The starting design is a 71-residue helical minibinder directed against a MarR family winged helix-turn-helix transcriptional regulator from Bacillaceae. All structures and outcomes here are computational, resting on a predicted interface rather than an assay.

Target sequence: MYYGRSDHPDVRARRQRQPENLNAEAAAVTTSLYRAAQQLRLQAEREVLTSRGLSWTTFSMLYDLWMFGAMETSELAASAGVSKATVSNAMKTLEKHAYCVRRRDVRDRRRTFVELTETGTETIASVLPAFHEVEKQFASPLTGEEQEILAGLLTRLGQDAHGRRME

Starting binder sequence: MEELFRLLRSELSALLDRYAAGGGLSEEEAQEESRQIMRKYYRIIKQRSGNDPEEIARDKARMRFIYFEFF

Backbone model:
Amino acid sequence: MYYGRSDHPDVRARRQRQPENLNAEAAAVTTSLYRAAQQLRLQAEREVLTSRGLSWTTFSMLYDLWMFGAMETSELAASAGVSKATVSNAMKTLEKHAYCVRRRDVRDRRRTFVELTETGTETIASVLPAFHEVEKQFASPLTGEEQEILAGLLTRLGQDAHGRRME
Amino acid sequence: MEELFRLLRSELSALLDRYAAGGGLSEEEAQEESRQIMRKYYRIIKQRSGNDPEEIARDKARMRFIYFEFF
């Protein structure tokens, strides 16, 4: 299935005249994915997150902690796809709102864990229904079947990228 | 590792069936049980990955996609 509005005959003819090393389908995938992800982020921040003092990054950290429990800052950074410095800065915001605390591991004081507070748990739990409504609206141009296919394709792209980084 | 992900799916599926059947689970209780299931498997995965953050993040991402199949 072709990329949306670019499935017209004009696009096909143009691709045949492009340089031999250009893969137009891959370029369309990468450009569209990045743009769609930014649109989702901006919509969620505007409609749901900012009123609670959250950005996409701090929300992602709360959601990860809510789902998986307390974890080291390195795990949180890897999961969110951001630097440890970004996590450290985000923690300042989360601690200011009393959503998280940092604690050192009793057995190894070099390890720092991040843990949700009761306030943080309540906040993420109250945010999630509205966030899921944003997700539903964002995906609504696609049929349920198309959403299932796309989720599988995106999972495959994400897992392959992680695997190559381990080489 | 595929066996662990299959078991995770099985437990989440069973939980969703109990909730959908109206077997006395509130939404809050179902969410809490789902998190306990996720945390159980997360601990097992961390033990196998030897605390390599990048491997853990990859496996956690897959667990997250599995979770969304049900919730």

The binder meets the target with its second and third helices. Binder M38, Y42, M63, Y67 and F68 gather around a hydrophobic patch formed by target Y63, M67 and F68, while binder R35 and R39 lie against target W66 and G69, respectively. Binder K46 forms a salt bridge with target E75, binder K60 and R64 with target D64, and binder E54 with target R165. Farther along the interface, binder R58 rests on target H162 and binder F65 on target T155.

## Design 1

A change is made to the binder: R to E at position 39. The predicted outcome is a decline in binding. The arginine, in the second helix, hydrogen-bonds to the backbone of target W66 and lies against target F68 and G69, whereas glutamate keeps only the F68 contact. Glutamate cannot donate a hydrogen bond to a backbone carbonyl, which may explain the loss despite a new contact between binder I56 and target E75.

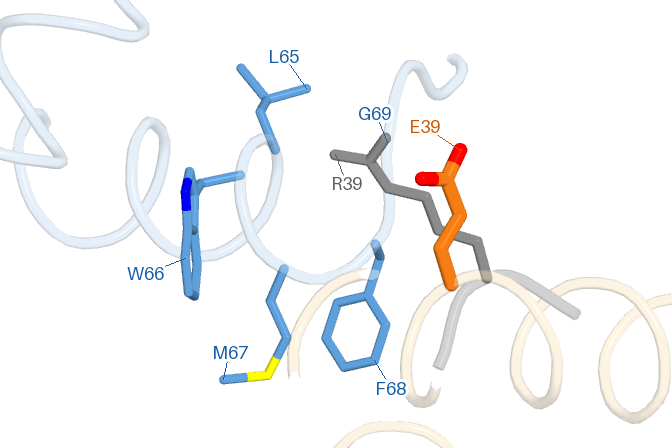
R to E at binder position 39, near target W66, F68 and G69, with the old side chain gray, the new one orange and target residues blue. These views use one predicted model apiece and draw its polar contacts as dashes; some don't hold up in repeat predictions, and the text doesn't count them.

## Design 2

Carrying R to D at position 35, the design is predicted to bind far more weakly than the current lead. The arginine rests on target W66 from the second helix, but with aspartate the binder cannot be placed confidently. A short, negatively charged side chain may suit this aromatic surface poorly, although the uncertain structure leaves the cause open.

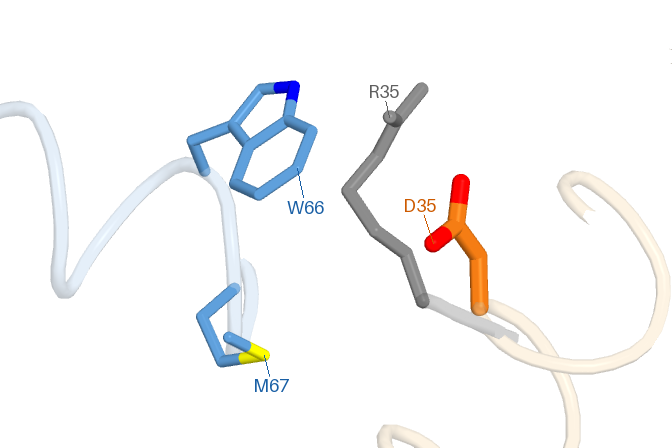
R to D at binder position 35, with target W66 and M67.

## Design 3

Changing F to Y at position 65 leaves predicted binding about the same. The phenylalanine, in the third helix, sits against target T155, while tyrosine only grazes target E148, A151 and T155. Close packing of a ring here appears to contribute little.

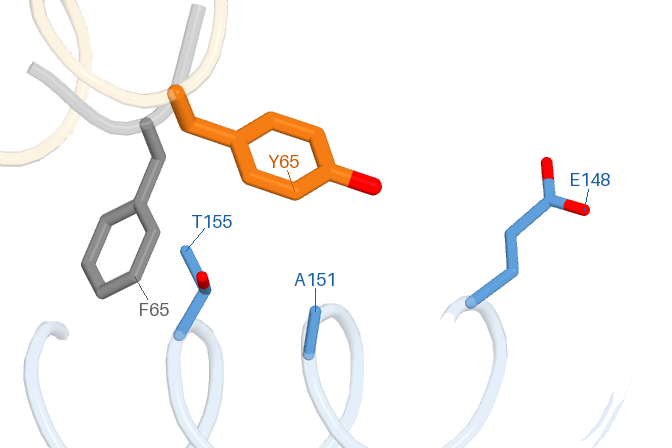
F to Y at binder position 65, with target E148, A151 and T155.

## Design 4

The next change is Y to A at position 67, and the computed result is weaker binding. Tyrosine reaches from the third helix to target M67, whereas alanine makes no lasting contact. Methionine packs well against aromatic rings, so removing the ring probably leaves part of the hydrophobic patch uncovered.

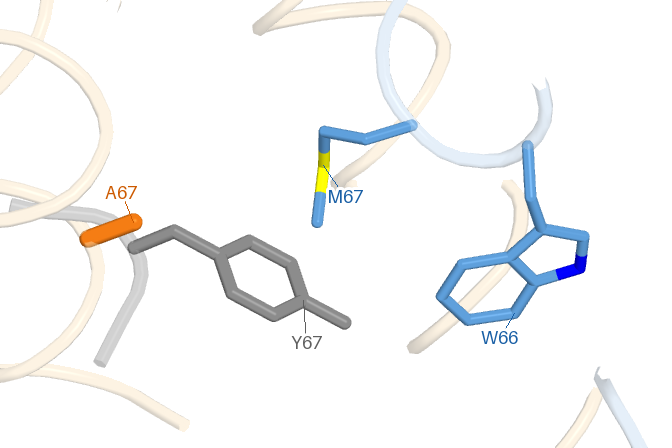
Y to A at binder position 67, with target W66 and M67.

## Design 5

With Y in place of R at position 35, the design is expected to bind more weakly than the current lead. Both side chains lie against target W66, so the contacts do not explain the difference. A broad, rigid ring may fit less comfortably than flexible arginine.

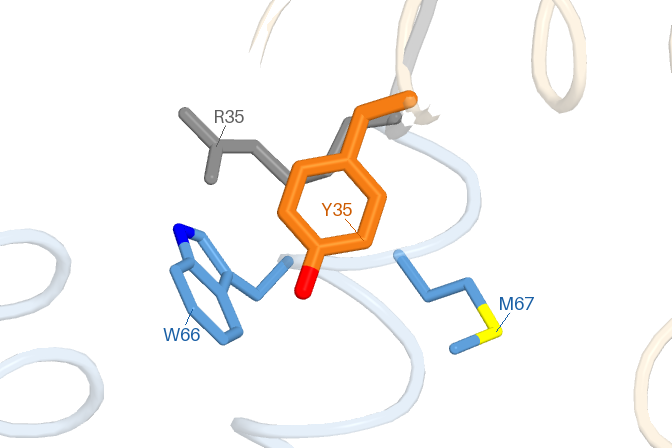
R to Y at binder position 35, with target W66 and M67.

## Design 6

Changing D to K at position 52 leaves modelled binding essentially unchanged. This residue lies in the loop before the third helix, and neither side chain touches the target consistently, which probably explains the tolerance of a charge reversal.

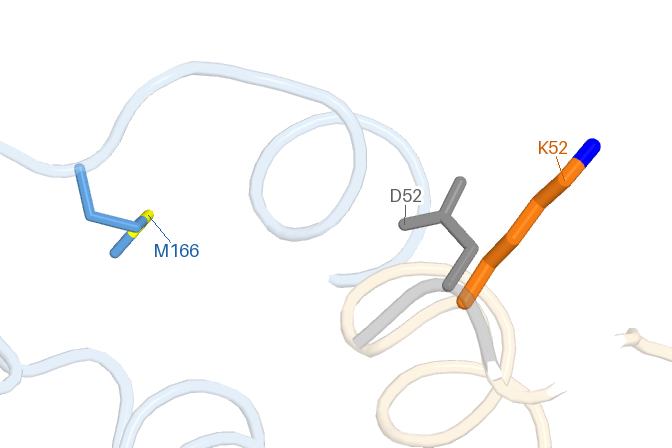
D to K at binder position 52, with target M166.

## Design 7

The binder receives the change F to E at position 65, and the predicted outcome is an improvement. Glutamate lies against target T155, just as phenylalanine does. A charged group may suit the polar surroundings of target T155 and Q159 better than either ring tried, but no new hydrogen bond or salt bridge accounts for the gain. This design becomes the current lead, and E65 is carried forward.

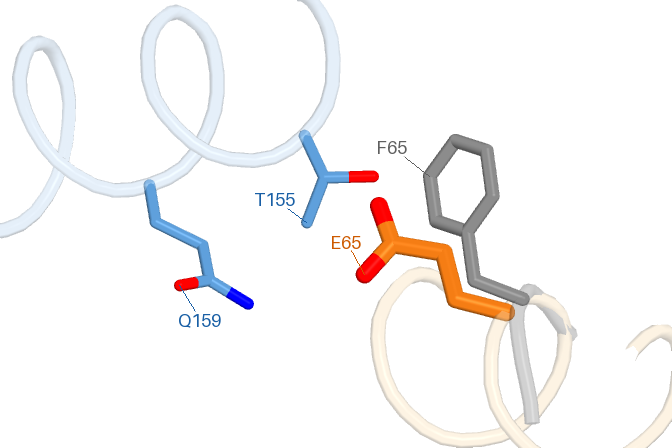
F to E at binder position 65, with target T155 and Q159.

## Design 8

Carrying Y to F at position 67, the design is predicted to bind about as well as the current lead. Both rings rest on target M67. Together with the alanine result, this suggests that the ring does the work and the hydroxyl is dispensable.

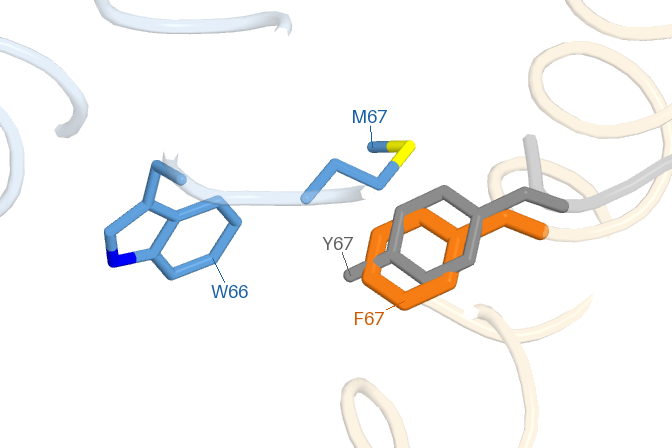
Y to F at binder position 67, with target W66 and M67.

## Design 9

Changing E to Q at position 54 leaves computed binding much as it was. In the current lead this glutamate, early in the third helix, only brushes target A78 and H162, and its initial salt bridge with target R165 is no longer seen. Glutamine just skims target A78, so removing the charge seems to sacrifice little.

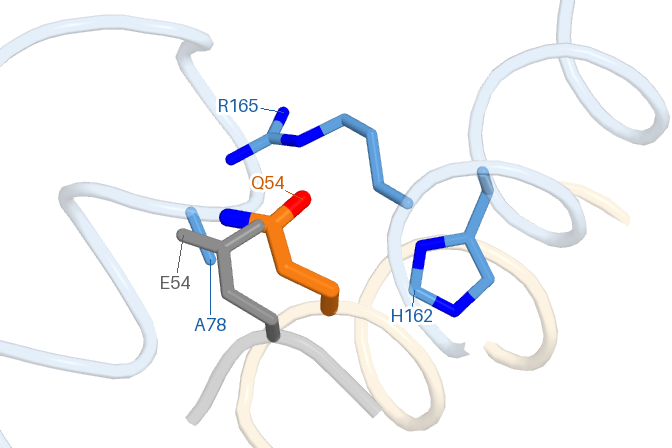
E to Q at binder position 54, with target A78, H162 and R165.

## Design 10

Here the change is K to H at position 60, with no clear effect on predicted binding. The lysine, in the third helix, forms a salt bridge with target D64, lies against target F68 and hydrogen-bonds to target S79. Histidine loses the salt bridge, keeps the other interactions and adds packing against target M71 and S79.

Elsewhere, binder Q31 reaches target W66, binder R39 hydrogen-bonds to the backbone of target L65, and binder I56 meets target E75, while binder A57 leaves target A78. These gains may offset the losses, or the salt bridge may simply be worth little.

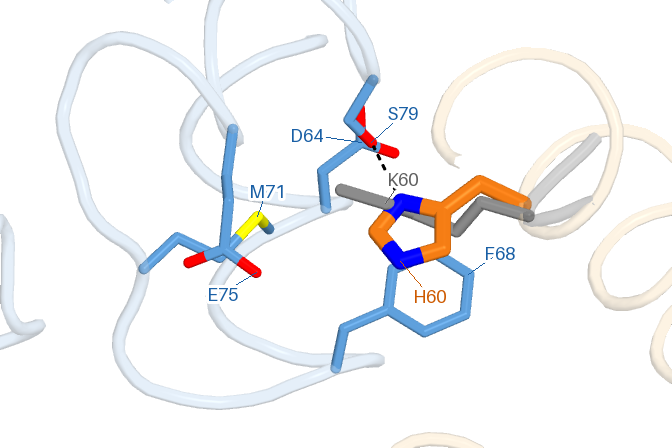
K to H at binder position 60, with target D64, F68, M71, E75 and S79.

## Design 11

With L in place of K at position 60, the design is predicted to bind more strongly than the current lead. Leucine gives up both the salt bridge to target D64 and the hydrogen bond to target S79, retaining only the contact with target F68. Meanwhile, binder R35 gains target M67, binder Y42 gains target M71, and binder K46 forms a salt bridge with target E72.

Burying a polar group carries a cost, so leucine may suit the space beside target F68 better than lysine or histidine and let its neighbours settle closer. This design becomes the current lead, carrying L60 and E65.

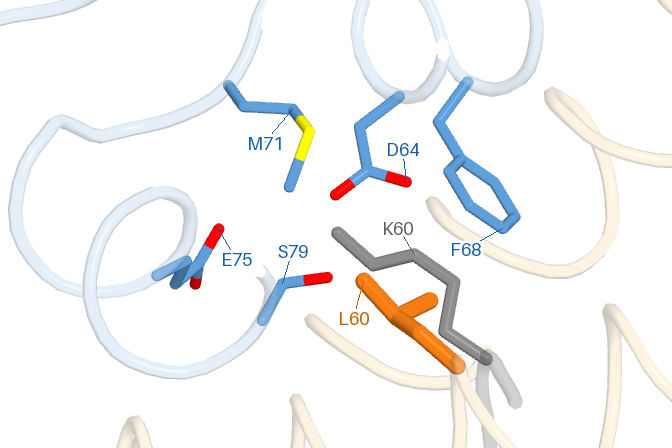
K to L at binder position 60, with target D64, F68, M71, E75 and S79.

## Design 12

Changing R to I at position 35 leaves expected binding about level. Isoleucine preserves the packing that arginine now makes against target W66 and M67, and binder Q31 also reaches target W66. The positive charge therefore seems unnecessary.

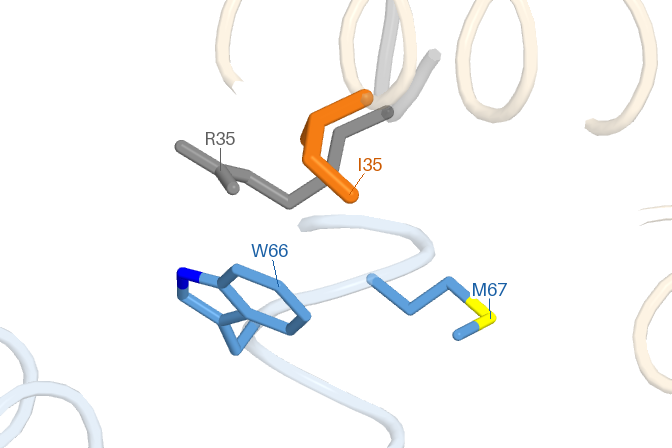
R to I at binder position 35, with target W66 and M67.

## Design 13

A change of M to Y is made at position 63, and the predicted outcome is a large decline. Like methionine, tyrosine touches target F68 from the third helix, but the binder shifts on the target. Binder Y42 loses target F68 and M71, and binder P53 leaves target S74.

Binder Q31 gains target W66, and binder R35 and R39 form hydrogen bonds to the backbone of target W66 and L65, respectively, yet these do not compensate. The ring is probably too bulky for a space that flexible methionine fits.

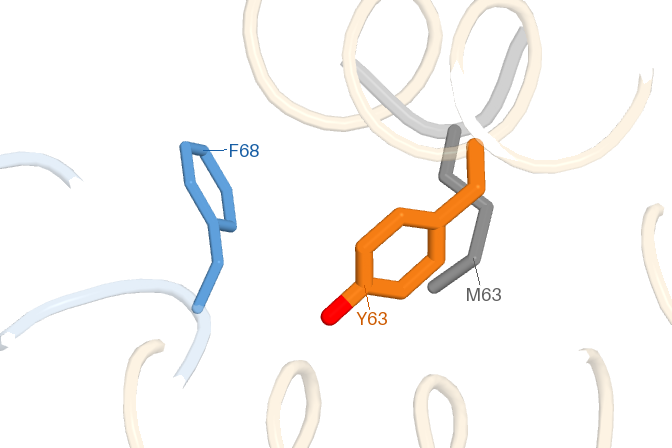
M to Y at binder position 63, with target F68 and the old binder laid onto the new pose.

## Design 14

Carrying E to R at position 32, the design is modelled to bind much like the current lead. Neither side chain makes a stable contact with the target from this part of the second helix, so its charge probably matters little.

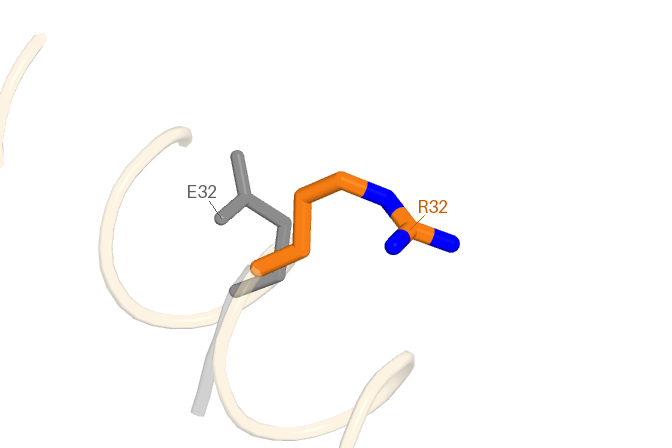
E to R at binder position 32, with no target residue close enough to be drawn.

## Design 15

Changing R to Y at position 35, now alongside L60 and E65, leaves the design with weaker predicted binding. Both residues lie against target W66 and M67, so the contacts again offer no explanation. The recurrence in a second background suggests that tyrosine itself fits this site poorly.

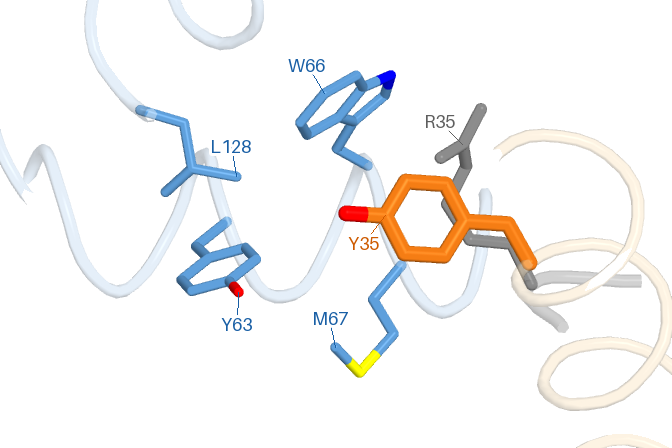
R to Y at binder position 35, with target Y63, W66, M67 and L128.

## Design 16

The change I to V is made at position 56, and computed binding stays about the same. Both branched side chains rest on target E75 from the third helix, so the extra carbon of isoleucine seems to add little.

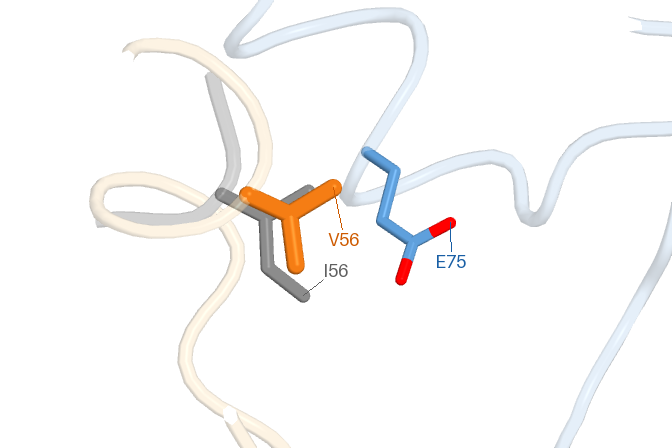
I to V at binder position 56, with target E75.

## Design 17

With T in place of R at position 35, the design is expected to bind about as well as the current lead. Threonine keeps target W66 but loses target M67, and binder A57 loses target S79. Since this small, neutral residue suffices, the decline with aspartate more likely reflects its charge than its size.

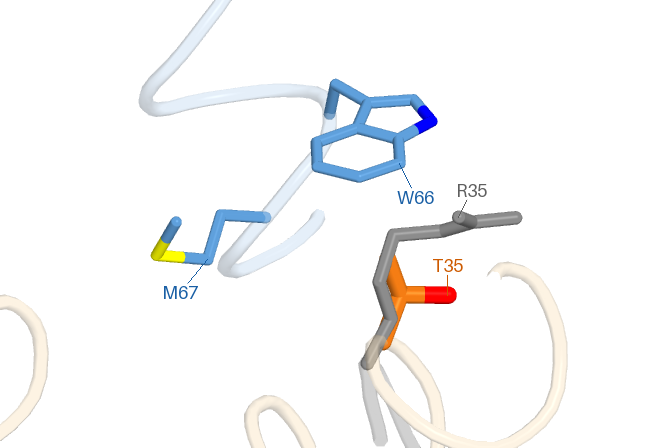
R to T at binder position 35, with target W66 and M67.

## Design 18

Changing E to S at position 54 leaves predicted binding essentially unchanged. Glutamate only grazes target A78, serine makes no persistent contact, and binder A57 loses target S79. As with glutamine, the result suggests a peripheral position.

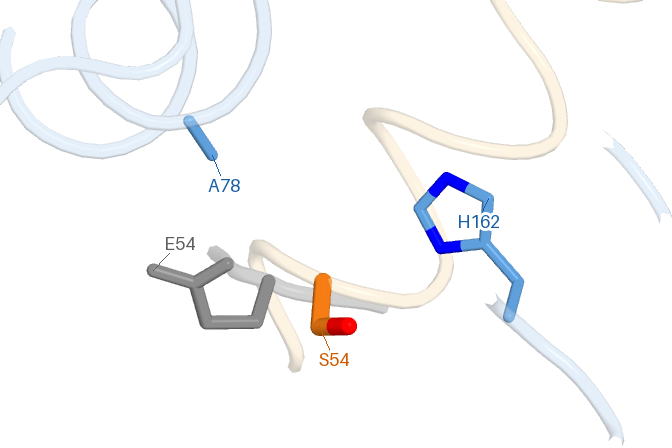
E to S at binder position 54, with target A78 and H162.

## Final design and target preferences

The best overall is design 11, which combines F to E at position 65 with K to L at position 60. It is predicted to bind better than the starting design, and its interface is modelled with confidence.

Final binder sequence: MEELFRLLRSELSALLDRYAAGGGLSEEEAQEESRQIMRKYYRIIKQRSGNDPEEIARDLARMREIYFEFF

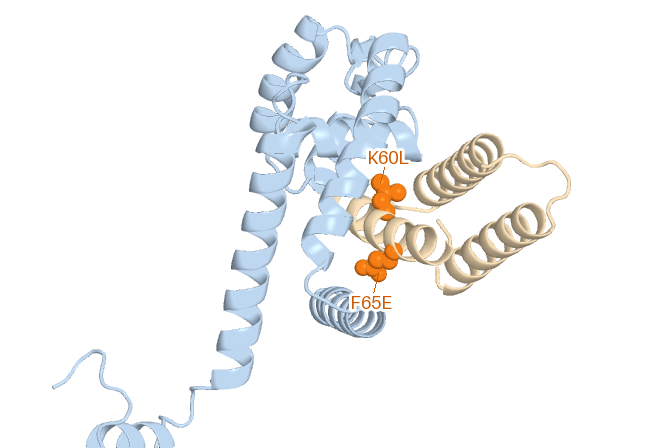
The final complex, with the target pale blue, the binder pale orange and the side chains that differ from the start as orange spheres.

The predictions favor a closely fitted hydrophobic centre over target M67 and F68. On the binder, this means leucine over lysine or histidine at position 60, methionine over tyrosine at 63, and an aromatic ring, either Y or F, at 67. Binder M38, Y42 and F68 complete this surface, although they are untested.

Around that centre, the predictions favor arginine over glutamate at binder position 39, where it hydrogen-bonds to the backbone of target W66 and M67, and glutamate over F or Y at 65. Binder position 35 accepts R, I or T against target W66. Binder K46 pairs with target E72 and E75, despite the like charge of target R111 nearby, and binder R64 engages target D64 and S79, but neither is varied here. Binder positions 32, 52, 54 and 56 tolerate the changes tried.

The predictions disfavor the acidic residues tried at binder positions 35 and 39, tyrosine at 35 or 63, and loss of the ring at 67.